Mutations in a minibinder against a Crossiella response regulator

The target was a DNA-binding NarL/FixJ family response regulator from Crossiella.

Target sequence: MRFGGGGRVRAVLISGAPAMCEQLRLQLRFGDRVEVVDTVSACADGVPATRLYRPAVVVLSLGNRRGGCCRHLVRPLSMLAPVLVIIDRPDVPLVPKLLAAGARSFLVRGEYTVDELVNATTATARNIVHLSPAAATVLVDLLYARPVNVPF

Starting binder sequence: DYTEEDYEYFRELFDEFFDAMAEYAAKLRAEGVSEEEFARLTREKANQLLTEVFDKMEEYLRRRNQ

Backbone model:
């Protein structure tokens, strides 16, 4: 993508919860560093929207609901753009599996500032990994429990 | 979609990541750093090393597709 000055990071936001989607959209626009080019509230539309808009980053906000979670999108999305996953605290144990599926960065809902959200989004667009402390802790804990032939 | 060969390479990269993290964590424990510093330093190291993993994955995929 060419920059002609004033370039913002183009992001597609995917969430299964419309109210959360709107909150994140407003937060991501703070400071004018991220342009949310599409907001998707249905999992089936996530990959088509990403393919259409060719964003620099996908922000995938996972719900805490059984059966309604868009986490199966991580792999196909990661083939199109770097993926920042926002996950609920109870689902933090899924971080290693989502990382193996291709997710680049992780934030834990309610455990980041707006500045951190924007910084994590722009870092992820540059292929730089950003981990919330809770996500990093899970990975470190695996070092002590990891058997030979880890399923990564 | 990734091939079996691609997954074997990615697995090797993640194995190297975990080996490096284990060595670093052991070094920090031997140095007796506080639990707060241990958490901070391992988070920073993980961010750095995972960024390198994804850089290698992208380089590999770029070369494979040429």
């Amino acid at each position: 993508m060419r920059f002609g000055g004033g370039g913002r990071v183009r992001a597609v936001l995917i969430s299964g919860a419309p109210a959360m989607c709107e909150q994140l959209r407003l937060q991501l626009r703070f400071g004018d560093r991220v342009e949310v080019v599409d907001t998707v509230s249905a999992c089936a539309d996530g990959v088509p929207a990403t393919r259409l808009y060719r964003p620099a980053v996908v922000v995938l906000s996972l719900g805490n609901r059984r059966g309604g979670c868009c986490r199966h999108l991580v792999r196909p999305l990661s083939m199109l753009a770097p993926v920042l996953v926002i996950i609920d605290r109870p689902d933090v144990p899924l971080v290693p599996k989502l990382l193996a599926a291709g997710a680049r960065s992780f934030l834990v809902r309610g455990e980041y500032t707006v500045d951190e959200l924007v910084n994590a989004t722009t870092a992820t667009a540059r292929n730089i990994v950003h981990l919330s402390p809770a996500a990093a802790t899970v990975l470190v804990d695996l070092l002590y429990a990891r058997p030979v032939n880890v399923p990564f | 979609d990734y091939t079996e060969e691609d997954y074997e390479y990615f697995r090797e990269l993640f194995d190297e990541f975990f080996d490096a993290m284990a060595e670093y964590a052991a070094k920090l424990r031997a140095e007796g750093v506080s639990e707060e510093e241990f958490a901070r330093l391992t988070r920073e190291k993980a961010n750095q090393l995972l960024t390198e993993v994804f850089d290698k994955m992208e380089e590999y995929l770029r070369r494979r597709n040429q």

All structures and effects described here are computed predictions, with no experimental confirmation.

(1) The predicted effect of Asn47Ala on binding, judged against the starting design, was a large improvement. The starting binder could not be placed reliably on the target, whereas the variant docked with Ala47, in its second helix, against target Val129 and Leu131. A methyl group probably suited this hydrophobic patch better than a larger, polar amide. The variant became the running best.

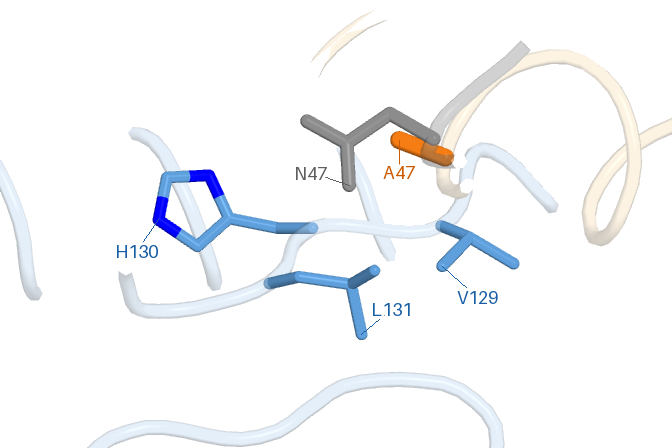
Asn47Ala, with the old side chain in gray, the new one in orange, and target Val129, His130 and Leu131 in blue. Only one of the repeated predictions is pictured each time, with dashes for its possible hydrogen bonds; the description keeps to bonds found in a majority of the models.

(2) Against the target, the Asp15Ser variant was predicted to perform far worse than the running best. Asp15, in the binder's first helix, had only grazed target Phe152, yet with serine the binder had no dependable placement. So slight a contact did not explain the loss. Asp15 was retained.

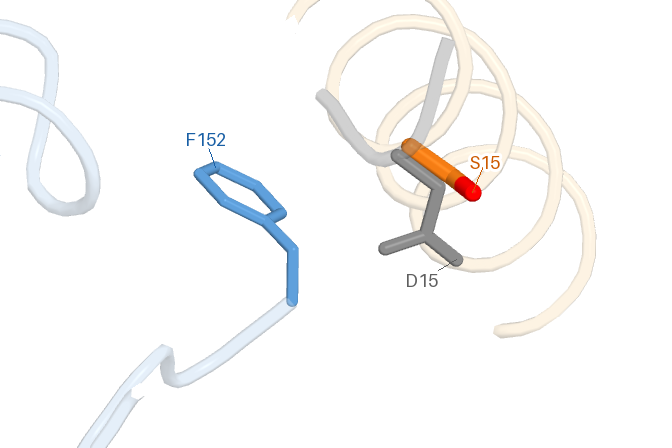
Asp15Ser, shown with target Phe152.

(3) The Phe54Arg mutant was expected to bind far less avidly than the running best. Phe54, in the binder's second helix, had rested against target Leu99, Arg104 and Val129, and its replacement left the docking uncertain. Arginine presumably gave up nonpolar packing while bringing a positive charge close to that of target Arg104. The mutation was discarded.

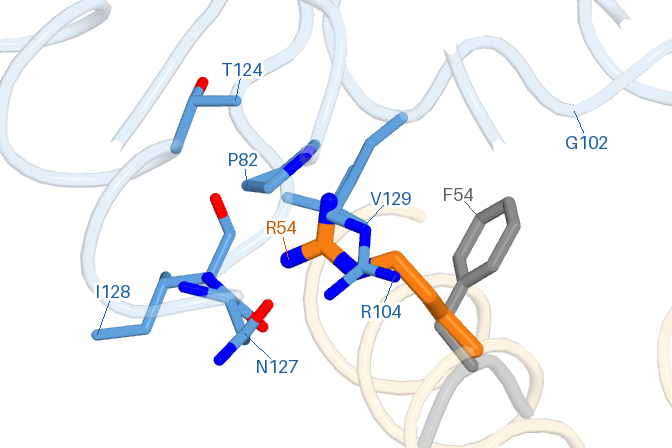
Phe54Arg laid onto the earlier design's pose, with target residues including Arg104, Asn127 and Val129.

(4) With Glu58Met, the binder's modelled hold on the target became looser. Glu58, in the binder's second helix, had formed a salt bridge with target Arg104, whereas methionine only brushed target Arg104 and Asn127. Packing was also lost between binder Phe18 and target Phe152, and between binder Ala47 and target Leu131. Removal of the charge pair was the likely cause, and the mutation was not kept.

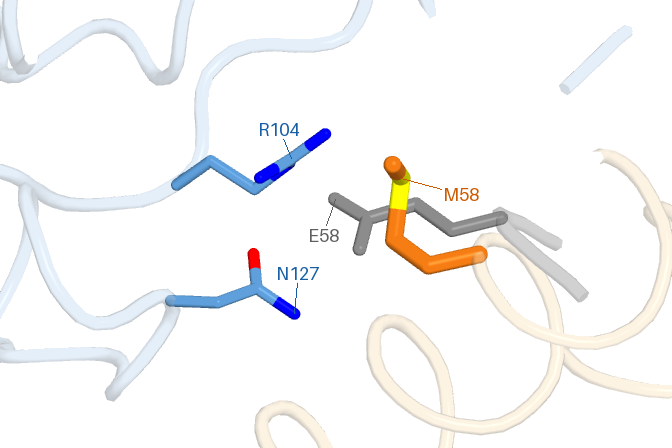
Glu58Met, shown with target Arg104 and Asn127.

(5) Due to Phe38His, the predicted interaction was severely undermined. Phe38, in the binder's second helix, had packed against target Val140, but histidine made only a marginal contact with target Tyr144. The smaller, more polar ring appeared to be a poor partner for the valine. Phe38 stayed in place.

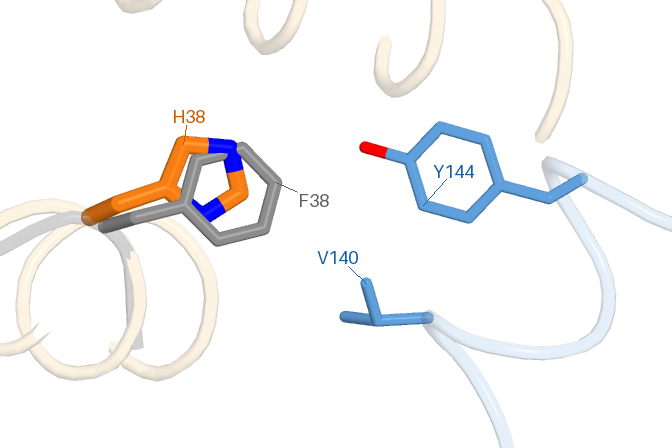
Phe38His, shown with target Val140 and Tyr144.

(6) For Phe38Val, predicted binding worsened relative to the running best. Valine likewise traded packing against target Val140 for a faint contact with target Tyr144. Binder Met21 now met target Val140, and binder Arg29 hydrogen-bonded to target Tyr144. Binder Arg43, however, shifted onto target Thr137, losing its salt bridge to Glu116, its hydrogen bond to the Leu131 backbone and its packing against Pro133. Together, the variants at this position suggested a need for both bulk and hydrophobicity, and Phe38 was retained.

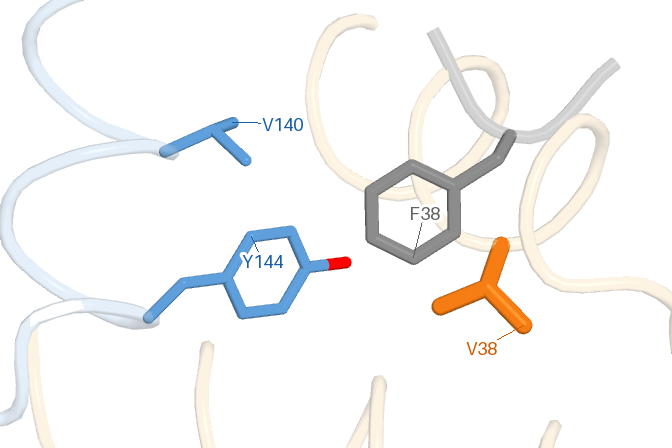
Phe38Val, shown with target Val140 and Tyr144.

(7) The computed effect of Tyr2Lys on binding, judged against the running best, was a large reduction. Tyr2, in the binder's N-terminal loop, had lightly touched target Arg75 and Met79, and the lysine variant found no convincing binding mode. Loss of the ring or repulsion from target Arg75 may have contributed, although the original contacts were slight. The mutation was dropped.

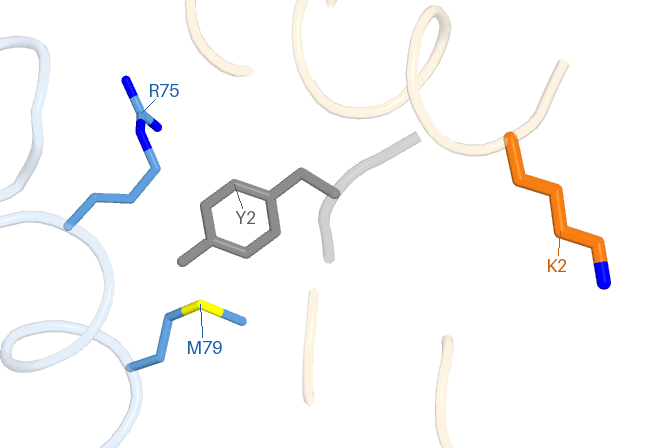
Tyr2Lys laid onto the earlier design's pose, with target Arg75 and Met79.

(8) Against the target, the Asp55Arg variant was predicted to perform far better than the running best. Asp55, in the binder's second helix, had grazed target Asn127, while arginine made no persistent contact with the target. Elsewhere, binder Leu50 gained packing against target Leu131. The arginine's own contacts did not explain the gain, so the charge reversal may have acted indirectly. This variant, carrying Asn47Ala and Asp55Arg, became the running best.

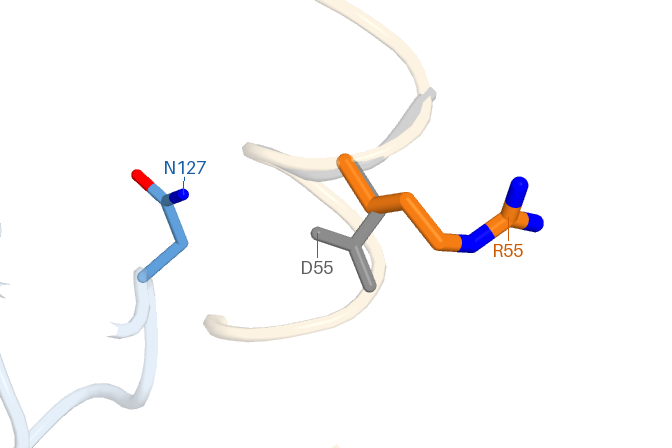
Asp55Arg, shown with target Asn127.

(9) The Asp1Asn mutant was expected to bind about as avidly as the running best. At the tip of the binder's N-terminal loop, aspartate and asparagine each just reached target Met79. The negative charge seemed to matter little at this peripheral site, and the mutation was not carried forward.

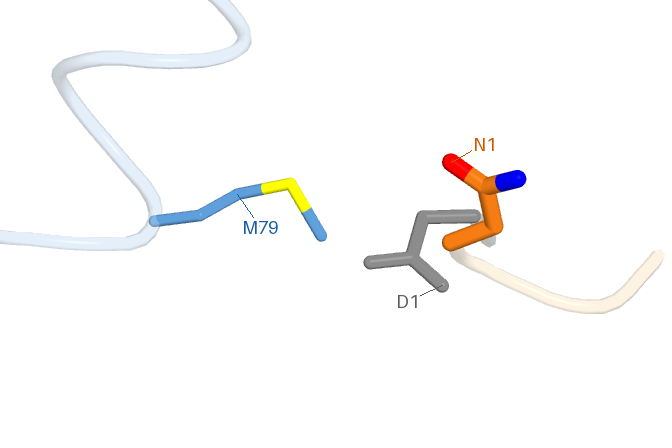
Asp1Asn, shown with target Met79.

(10) With Phe14Val, the binder's predicted hold on the target loosened. Phe14, in the binder's first helix, had lain against target Leu99 and Phe152, and valine kept only the latter contact. New packing of binder Tyr7 against target Arg75 and of binder Phe10 against target Ala100 did not compensate. Valine was probably too short to span this hydrophobic site, and Phe14 was kept.

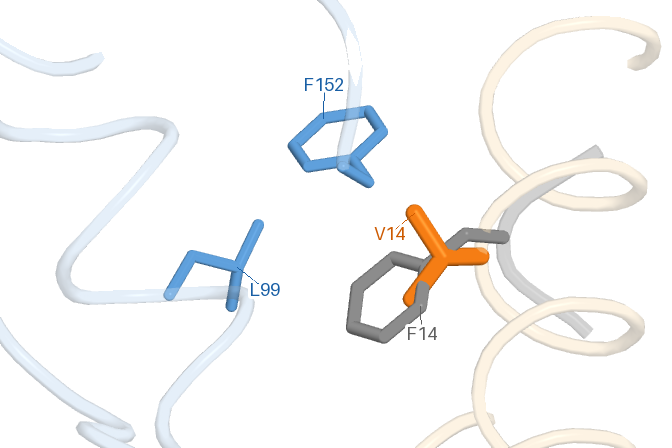
Phe14Val, shown with target Leu99 and Phe152.

(11) Due to Ala47Arg, the modelled interaction was greatly weakened. Binder Ala47 had fitted against target Val129 and Leu131, whereas arginine left the complex without a well-defined arrangement. A long, charged side chain probably could not be accommodated where the helix lay close to this nonpolar surface. Ala47 was retained.

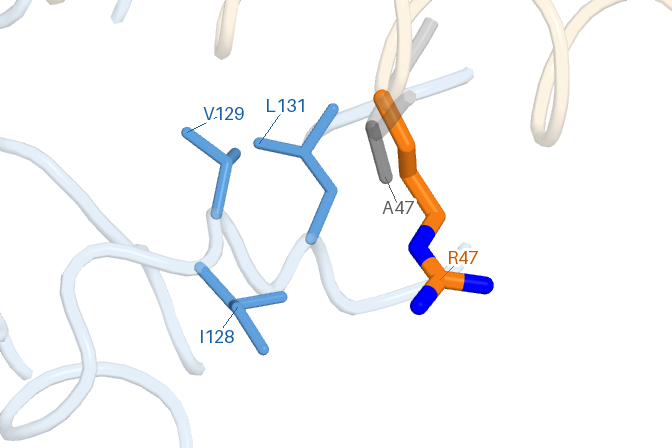
Ala47Arg, shown with target Ile128, Val129 and Leu131.

(12) For Thr42Trp, predicted binding worsened sharply. Thr42, in the binder's second helix, had made only glancing contact with target Val140, and the tryptophan variant could not be positioned with confidence. The light contact evidently did not signal room for an indole ring, which may have crowded the target or the binder's own helices. The running best was unchanged.

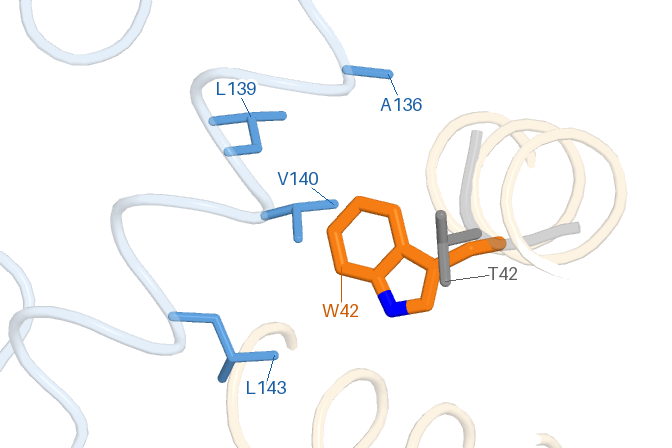
Thr42Trp, shown with target Ala136, Leu139, Val140 and Leu143.

(13) The predicted effect of Ala46Leu on binding, judged against the running best, was a reduction. Ala46, in the binder's second helix, had scarcely reached target Leu131, while leucine packed against target Leu131, Ala136, Leu139 and Val140. However, binder Ala47 and Leu50 lost their packing against target Leu131, as did binder Tyr2 against target Met79. The larger side chain may have gained its contacts by propping the surfaces apart. Ala46 was kept.

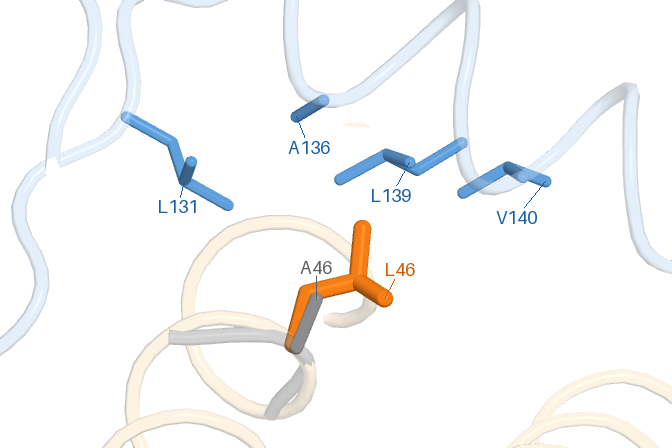
Ala46Leu, shown with target Leu131, Ala136, Leu139 and Val140.

(14) Against the target, the Glu58Asp variant was predicted to perform better than the running best. Aspartate preserved the salt bridge to target Arg104 with a side chain shorter by one methylene. Binder Tyr7 gained packing against target Arg75, while binder Phe54 lost its packing against target Gly102. The shorter acid may have let the binder settle more favorably while keeping the charge pair that methionine had removed. Glu58Asp joined Asn47Ala and Asp55Arg in the running best.

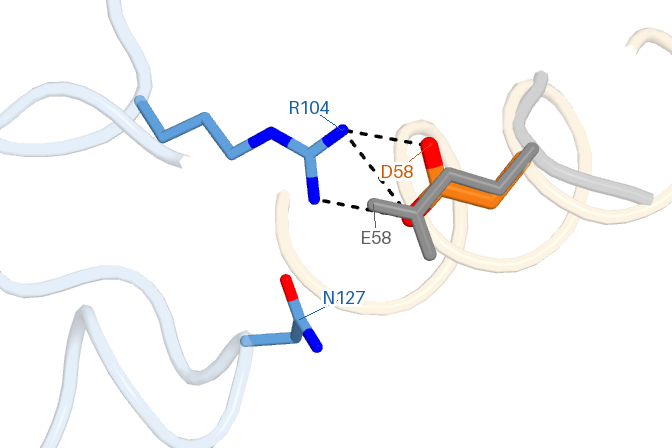
Glu58Asp, shown with target Arg104 and Asn127.

(15) The Ala47Leu mutant was expected to bind far less avidly than the running best. The close fit of binder Ala47 against target Val129 and Leu131 gave way to an uncertain placement of the whole binder. Since nonpolar leucine fared poorly, as asparagine and arginine had, size appeared to be the main constraint here. Alanine was again retained.

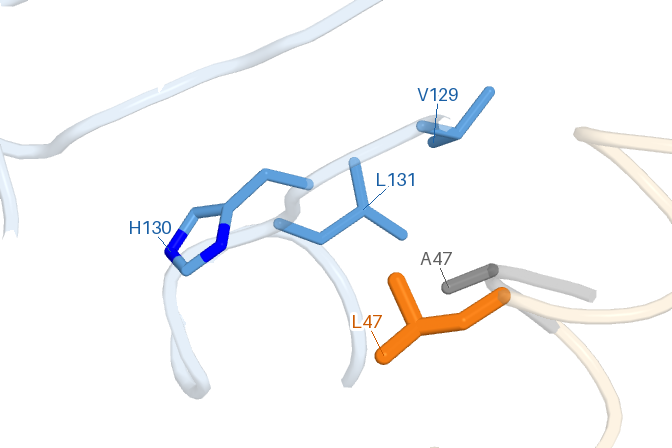
Ala47Leu, shown with target Val129, His130 and Leu131.

(16) With Ala25Val, the binder's computed hold on the target was neither appreciably tighter nor looser. Ala25, in the binder's first helix, had skimmed target Leu143 and Tyr144. Valine sat more fully against target Leu143, and binder Tyr7 gained contact with target Phe152. The site seemed to tolerate a little more bulk without rewarding it, and the mutation was not adopted.

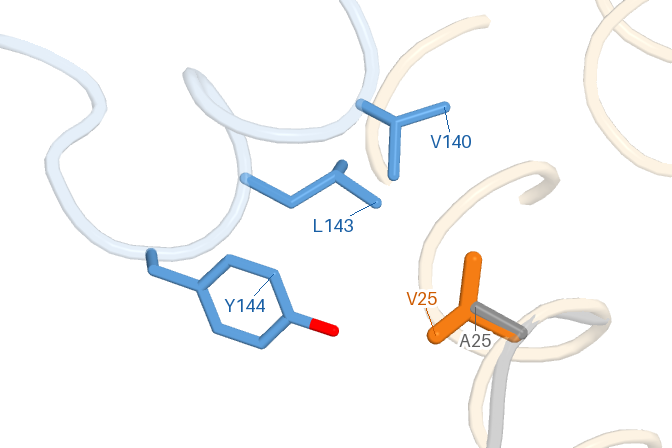
Ala25Val, shown with target Val140, Leu143 and Tyr144.

(17) Phe14Leu left the predicted strength of the interaction essentially undisturbed. Leucine kept the contacts with target Leu99 and Phe152 and added target Ala100. Binder Asp1, Phe10 and Phe54 also gained packing against target Met79, Ala100 and Gly102, respectively. Set beside the valine variant, this suggested that hydrophobic reach mattered more than aromaticity at position 14. The running best kept Phe14.

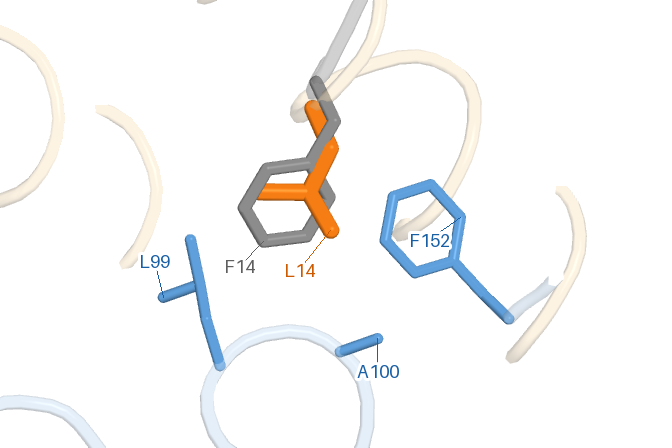
Phe14Leu, shown with target Leu99, Ala100 and Phe152.

(18) For Phe54Tyr, predicted binding worsened. Tyrosine preserved the ring's contacts with target Leu99, Arg104 and Val129 and added hydrogen bonds to the backbone of target Leu99 and Ala103, so the contacts alone did not explain the decline. Stripping water from the hydroxyl may have cost more than those bonds returned, consistent with the poor result for the more polar arginine. Phe54 was retained.

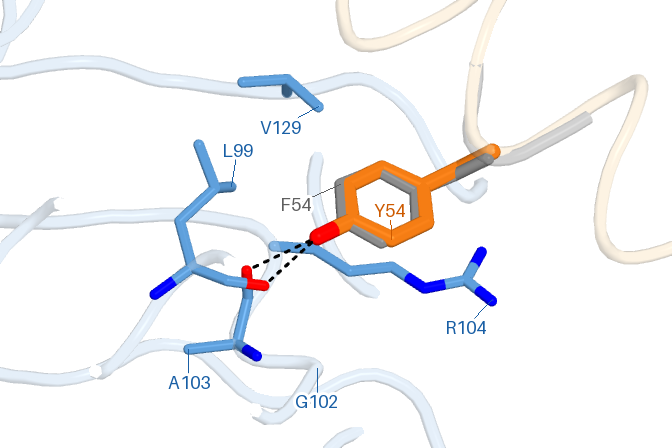
Phe54Tyr, shown with target Leu99, Gly102, Ala103, Arg104 and Val129.

The best design overall was variant 14, which combined Asn47Ala, Asp55Arg and Glu58Asp. It had a confidently modelled interface and was predicted to bind far better than the starting design.

Final binder sequence: DYTEEDYEYFRELFDEFFDAMAEYAAKLRAEGVSEEEFARLTREKAAQLLTEVFRKMDEYLRRRNQ

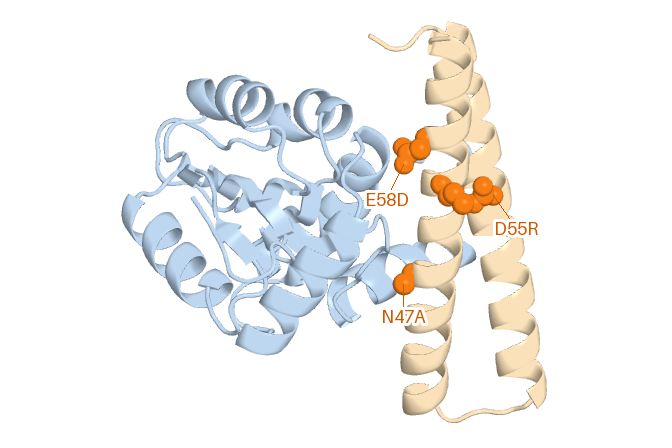
The final complex, with the target in pale blue, the binder in pale orange and the side chains that differ from the start as orange spheres.

The predictions favored a largely hydrophobic binding face. On the binder's second helix, this meant a small alanine at position 47 against target Val129 and Leu131, with binder Leu50 alongside, phenylalanine at 54 against target Leu99, Arg104 and Val129, and phenylalanine at 38 against target Val140. On the first helix, either phenylalanine or leucine at 14 spanned target Leu99 and Phe152, while binder Phe18 and Met21, which were not varied, covered target Leu143.

Around this face, the predictions favored an acid at binder position 58, preferably aspartate, paired with target Arg104. They also favored arginine over aspartate at 55 and keeping Asp15, although direct contacts explained neither, and keeping Tyr2 beside target Arg75 and Met79. Other polar links were modelled but not tested by mutation: binder Arg43 to target Glu116 and the Leu131 backbone, binder Thr51 to the target Val129 backbone, and binder Tyr7 to target Arg75.

The predictions disfavored bulky side chains at binder positions 42, 46 and 47, more polar ones at 38 and 54, shortening to valine at 14 and 38, and removal of the charge at 58. Added contacts alone did not ensure better predicted binding, particularly when they displaced existing ones.